How does a small helical protein grip a patch made of charged side chains, exposed backbone and only a little nonpolar surface? That was the problem posed by this site on a DUF2914 domain-containing protein from a Gemmatimonadota bacterium. All structures and outcomes described here were predicted, not measured, and real binding may differ.

Target sequence, possibly a single domain of the protein: MSRALVPILVFATGLASPLGAQEKPVTVDIAVARSVVDRMPVDTASAFPADVGQVACWTAVTGAAGTTIQHVWIQGENEYPVSLNVGGSPWRTWSTKSIPPEWAGEWRVEVRDVAGTVLATARFTVGS

Starting design, an 81-residue minibinder: DELDLIDLSRLPESDQRFIRRNFRRAREAGASERELRRLVSILDKALRYADADEAQLVDYYINLFESKVAEAVEEARERAQ

Structure prediction before any mutation:
Amino acid sequence: MSRALVPILVFATGLASPLGAQEKPVTVDIAVARSVVDRMPVDTASAFPADVGQVACWTAVTGAAGTTIQHVWIQGENEYPVSLNVGGSPWRTWSTKSIPPEWAGEWRVEVRDVAGTVLATARFTVGS
Amino acid sequence: DELDLIDLSRLPESDQRFIRRNFRRAREAGASERELRRLVSILDKALRYADADEAQLVDYYINLFESKVAEAVEEARERAQ
């Protein structure tokens, strides 16, 4: 008698939307910048001086309302995740990373969904 | 129009310009009176949080307003096709 132990609490909330609206894929516009001001990236670039101090990753997400995404800042094997709620579509959201000169080198930010799927990637360098 | 019923002056000027521009987008795309009133209700929440000095919630509801403008524009365009 195993009927009560099945976690049927997944009822409906994990299902695809059957309402006849065609599902659009999740899309992510991504920019790496010195800062975010007034909800927009400022001084976007793919290369920053060693003394930049901090870098921002700005994203505009479509098709992921009501979910969570991550900005995963990556250098080599080191990963630094930042969790971000997506409240609507489109949705602007961003994170920042302090990068001291001793962490100069090649970096990337991966935008991942809750399943770990990479939705977008931006690469940048911090120079010496 | 429907924005005349609320006072945006408590928000930073950049937010006021953003709101007016996007509300006009929705109206010009043919958003219904009901859709426009929904947009105003979201802005009213942002204003109540501005009165409470809850800056993160203000930002959240302005972001939500933009999302709902985009939905209203898309729906109006589909009705016109």

The target presented M40, W91, R92 and W94 on strands, and D38, R39, G87, G88, S89 and P90 on loops. The binder initially met it through helix 3. Binder Y60 lay against target G87 and W91, while N63 rested on R39 and W91 and hydrogen-bonded to R39 and the R92 backbone. Further along the helix, E66 formed a salt bridge with target R92, S67 touched G88 and hydrogen-bonded to the P90 backbone, and A70 leaned on P90. Each round edited the reference, meaning the best design so far.

In round 1, E71L presumably left the binder on par with the reference in binding the target. Neither glutamate nor leucine at this helix 3 position kept a lasting contact. Binder S14 gained a hydrogen bond to target D38, and binder D59 a salt bridge with target R39, without evident benefit. The edit was not kept.

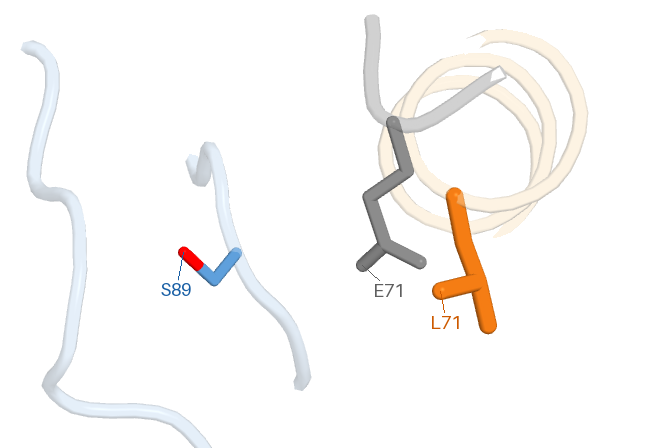
Binder edit E71L and target S89, with the old side chain in gray, the new one in orange and the target in blue. The close-ups each come from a single predicted structure, whose polar contacts are dashed; the description keeps to bonds found in a majority of the models.

With N63D+E71N in round 2, affinity was predicted to stay put, and the reference stood. Binder D63 remained against target W91 and formed a salt bridge with R39 in place of the asparagine's hydrogen bonds. Binder N71 only grazed target S89 and P90, and binder S67 came away from G88. The new charge pair may have offset what was lost.

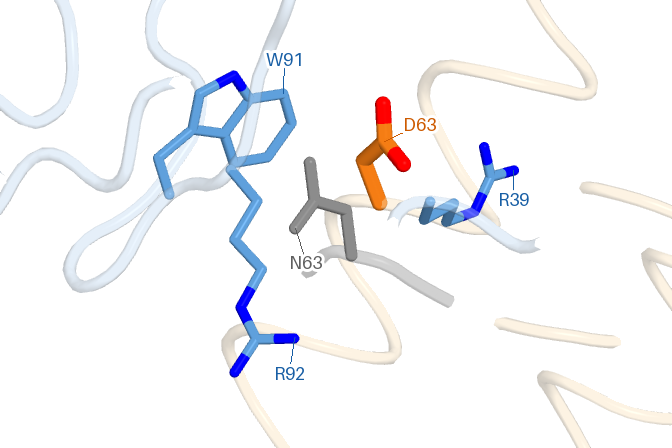
Binder edit N63D with target R39, W91 and R92.

The S67N variant of round 3 showed essentially unchanged binding in the model and was set aside. Asparagine preserved the serine's hydrogen bond to the target P90 backbone but not its contact with G88, and binder A70 no longer rested on P90. Either small polar side chain seemed able to serve this loop.

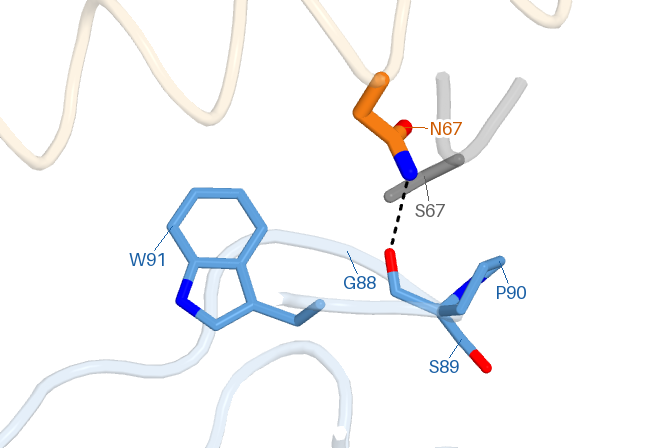
Binder edit S67N with target G88, S89, P90 and W91.

In round 4, Y60I+E71P made the binder inferior to the reference in predicted binding. The model could not place the variant reliably, so its contacts were unknown. Isoleucine removed the ring that had lain against target G87 and W91, and proline, which lacks a backbone NH, could have distorted helix 3. Either might explain the result, and neither was kept.

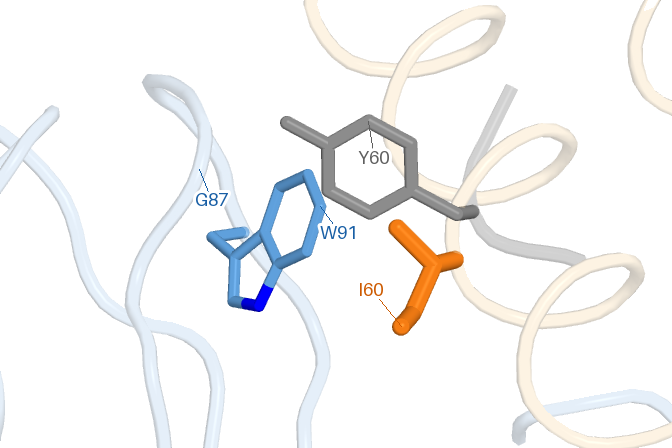
Binder edit Y60I with target G87 and W91.

With N63W+S67T in round 5, affinity was expected to decrease, and the pair was dropped. Again no dependable binding geometry emerged. Tryptophan may have been too bulky for the asparagine's place beside target R39, W91 and R92, while the branched threonine may have suited the helix or the neighbouring target P90 less well than serine.

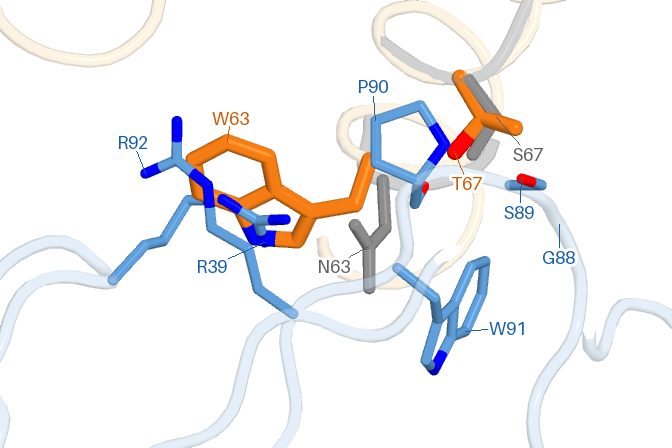
Binder edits N63W+S67T, laid onto the earlier design's pose, with target R39 and G88 through R92.

The L36I+N63Q variant of round 6 showed about the same computed binding, leaving the starting design as the reference. Binder position 36, in helix 2, had no stable contact before or after. Q63 lay against target R39, W91 and R92, retaining the hydrogen bond to the R92 backbone but not the one to R39. The binder shifted, pairing its D59 with target R39 and lifting its A70 off P90, so the longer amide was apparently accommodated.

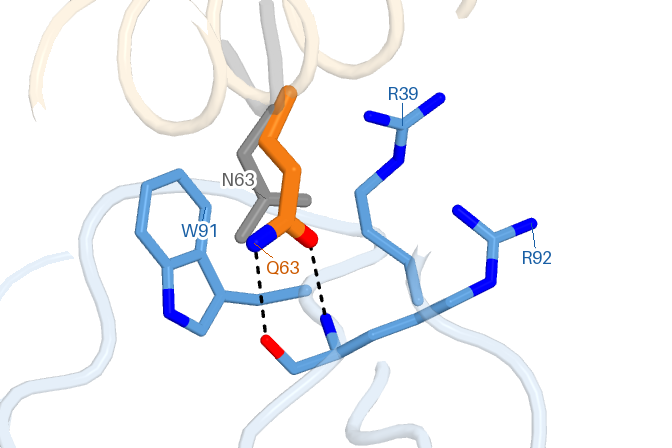
Binder edit N63Q with target R39, W91 and R92.

In round 7, S14H+A72V made the binder superior to the reference in predicted binding, and both edits were carried forward. In helix 1, S14 had only brushed target D38, whereas histidine settled against it. Binder position 72, in helix 3, held no lasting contact in either form. Binder D59 gained a salt bridge with target R39, and A70 lost its packing on target P90. The larger histidine offered a plausible explanation, although the valine could also have contributed.

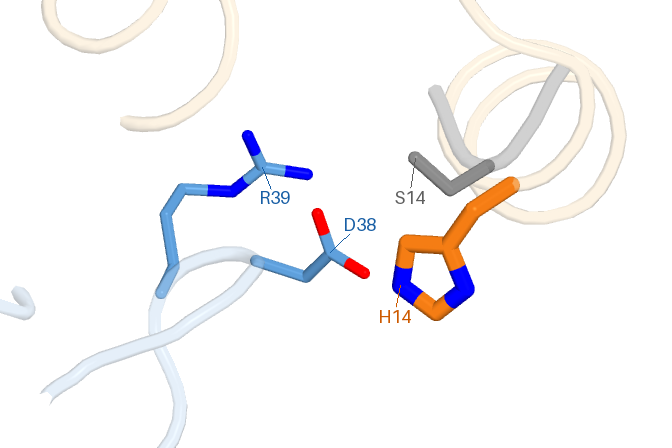
Binder edit S14H with target D38 and R39.

With A50V+L64E in round 8, affinity was predicted to increase, and this variant became the reference. Binder position 50, in helix 2, still did not engage the target. In helix 3, L64 had skimmed target G87 and W91, and E64 skimmed only W91. Binder D59 exchanged its salt bridge with target R39 for simple packing. These contacts did not explain the gain.

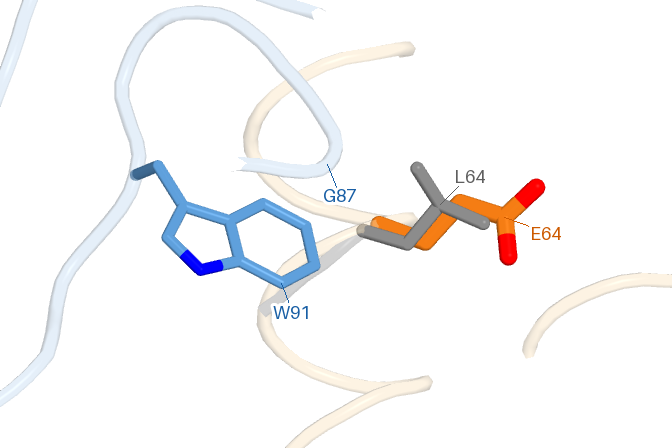
Binder edit L64E with target G87 and W91.

The D15S variant of round 9 showed far better modelled binding and took over as the reference. Binder D15, in helix 1, had formed a salt bridge with target R39. Serine instead hydrogen-bonded to target D38 through both its side chain and its backbone. Next door, binder H14 gained backbone-mediated hydrogen bonds with D38, and binder F18 came to rest on target R92.

As the only edit, D15S accounted for the improvement. A likely reason was that aspartate, though attracted to target R39, was repelled by the adjacent D38. A small neutral hydroxyl could let helix 1 approach closely enough for its backbone to take part.

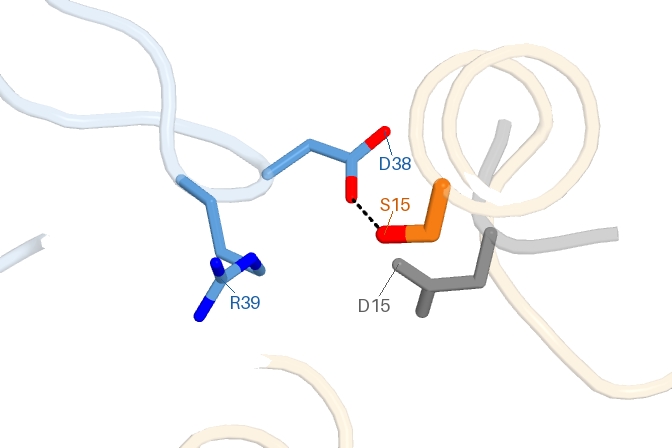
Binder edit D15S with target D38 and R39.

In round 10, A70G left the binder far inferior to the reference in predicted binding and was discarded. The alanine had only lightly touched target S89 and P90. Glycine made no lasting contact, and binder S67 lost its packing against S89. Since looser contact at A70 had been tolerated earlier, the large penalty more plausibly came from glycine's flexibility weakening helix 3 beside the target loop.

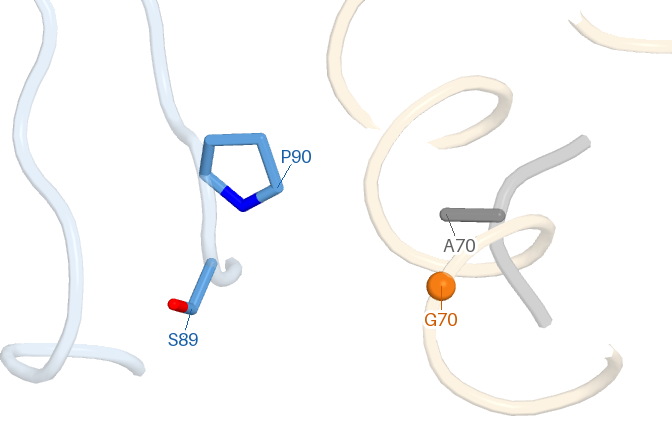
Binder edit A70G with target S89 and P90.

With I62N in round 11, affinity was expected to fall sharply, so isoleucine stayed. Both side chains lay against target R39 from helix 3, but the surroundings changed. Binder P12 lost contact with target D38, and H14 traded its backbone-mediated bonds with D38 for a side-chain hydrogen bond. A new salt bridge from binder E66 to target R39 did not compensate. The nonpolar isoleucine may have supported the arginine's aliphatic stem in a way that kept the target loop aligned with helix 1.

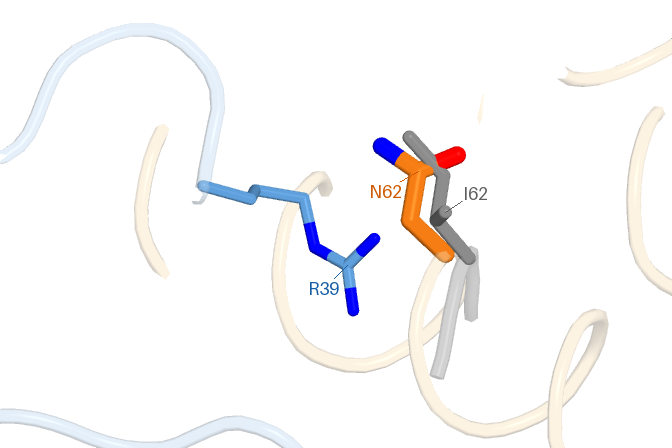
Binder edit I62N with target R39.

The E13D+S15E variant of round 12 showed poorer computed binding and was not kept. Binder position 13 lost its faint contact with target D38. E15 restored a salt bridge with target R39 but gave up the serine's hydrogen bonds to D38, and binder E66 also paired with R39. The backbones of binder H14 and D59 lost their bonds to D38 and R39 respectively, and binder F18 left target R92. Although E13D could have shared the blame, the result agreed with round 9 in suggesting that an acid suited position 15 less well than serine.

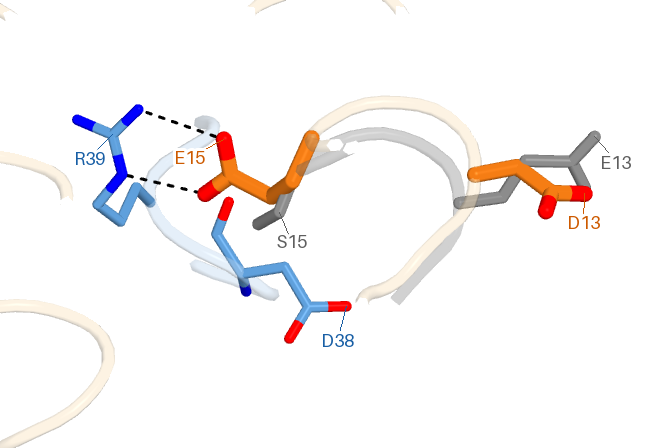
Binder edits E13D+S15E with target D38 and R39.

In round 13, H14S+V72A presumably made the binder inferior to the reference in binding the target. This pair undid round 7 and was not adopted. Binder H14 had covered target D38 and M40 and made backbone-mediated bonds with D38, whereas serine offered only a side-chain hydrogen bond to D38. Position 72 again had no stable contact. Binder D59 lost its backbone bond to target R39, and E64 its packing on target W91. The contacts pointed toward histidine as the useful residue, but the two edits remained unseparated.

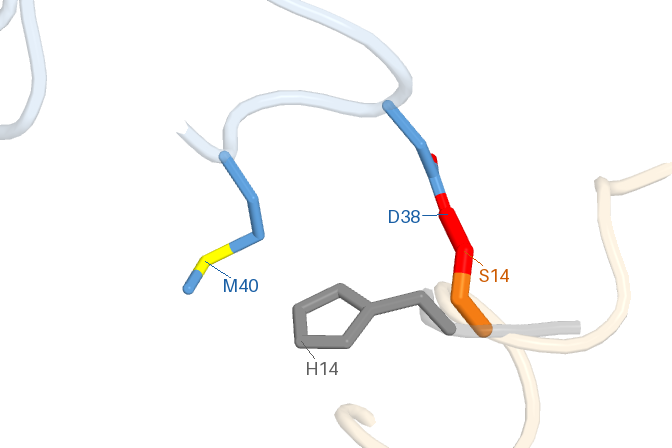
Binder edit H14S with target D38 and M40.

With E64I in round 14, affinity was predicted to decrease, and glutamate was retained. In this reference binder E64 lay against target W91, as did the isoleucine that replaced it. The visible loss came at binder D59, which gave up its backbone hydrogen bond and salt bridge with target R39. Together with round 8, this suggested that a hydrophobic side chain at position 64 brought no advantage, even beside a tryptophan, though the link to D59 was unclear.

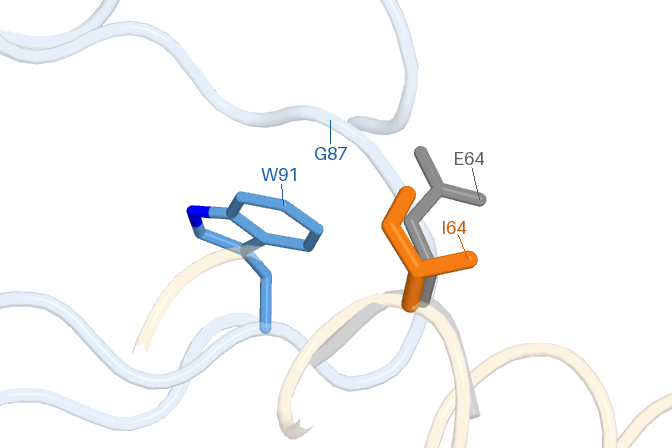
Binder edit E64I with target G87 and W91.

The Y60R+E66K variant of round 15 showed far poorer modelled binding and was rejected. It could not be positioned on the target with any certainty. In the reference, binder Y60 lay on target W91, while binder E66 touched P90 and formed a salt bridge with R92. The edits removed an aromatic ring and an acid while bringing positive charge toward a site that already carried R39 and R92. Repulsion was a reasonable inference, but each edit's share was unknown.

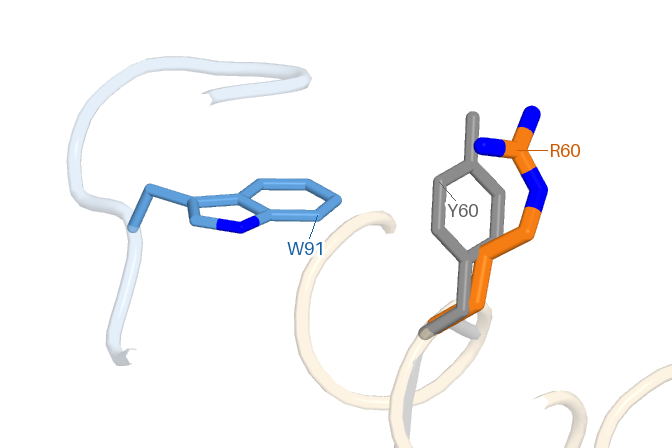
Binder edit Y60R, laid onto the earlier design's pose, with target W91.

In round 16, F18Q+N63L made the binder far inferior to the reference in predicted binding, and neither edit was kept. Binder F18 had rested on target R92, whereas glutamine merely grazed M40. Binder L63 fitted against target R39, W91 and R92 but could not make the asparagine's hydrogen bonds. Binder H14 also lost its hold on target D38. Variants with polar aspartate or glutamine at position 63 had held level and those with tryptophan or leucine had not, suggesting a preference for modest polar groups, though every such variant carried a second edit.

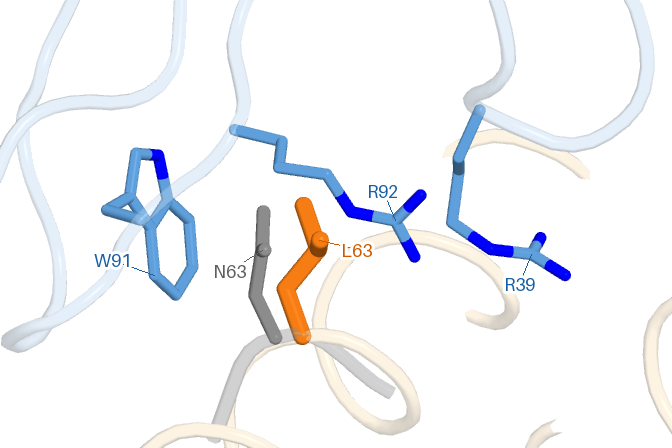
Binder edit N63L with target R39, W91 and R92.

The best design overall was the one from round 9, carrying S14H+D15S+A50V+L64E+A72V. It was predicted to bind far better than the starting design, and its interface was modelled with confidence.

Final design: DELDLIDLSRLPEHSQRFIRRNFRRAREAGASERELRRLVSILDKALRYVDADEAQLVDYYINEFESKVAEVVEEARERAQ

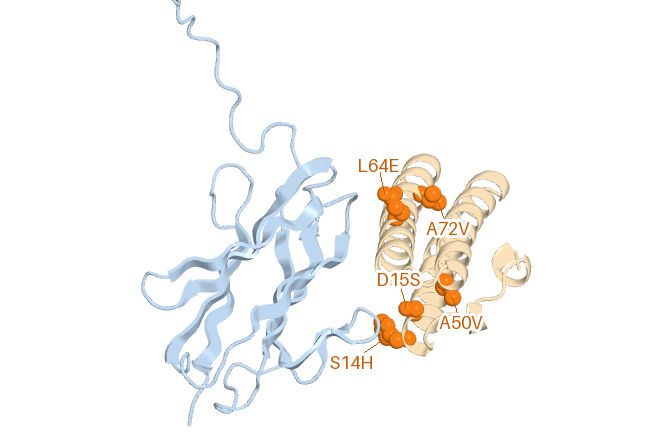
The whole final complex, with the target in pale blue, the binder in pale orange and the side chains that differ from the start as orange spheres.

The predictions favored a binder that engaged this target with two helices. Around the start of helix 1, binder P12, H14 and S15 gathered on target D38, with a small neutral hydrogen-bonding residue at position 15 the best-supported gain. Histidine at 14 also reached target M40, and aromatic F18 covered R92, though both were tested only in paired edits.

On helix 3, the favored arrangement placed acidic D59 and nonpolar I62 against target R39, with D59 also touching W94. Aromatic Y60, polar N63 and acidic E64 lay around target W91, and acidic E66 paired with R92. A small polar residue at binder position 67 bonded to the target loop's backbone, with helix-forming alanine nearby at 70. The predictions disfavored an acid at binder position 15, asparagine at 62, isoleucine at 64 and glycine at 70. Less directly, they argued against large or purely hydrophobic residues at 63, proline in helix 3 and positive charge at 60 and 66. An added salt bridge to target R39 was no assurance of better predicted binding, especially when it came at the expense of hydrogen bonds to D38.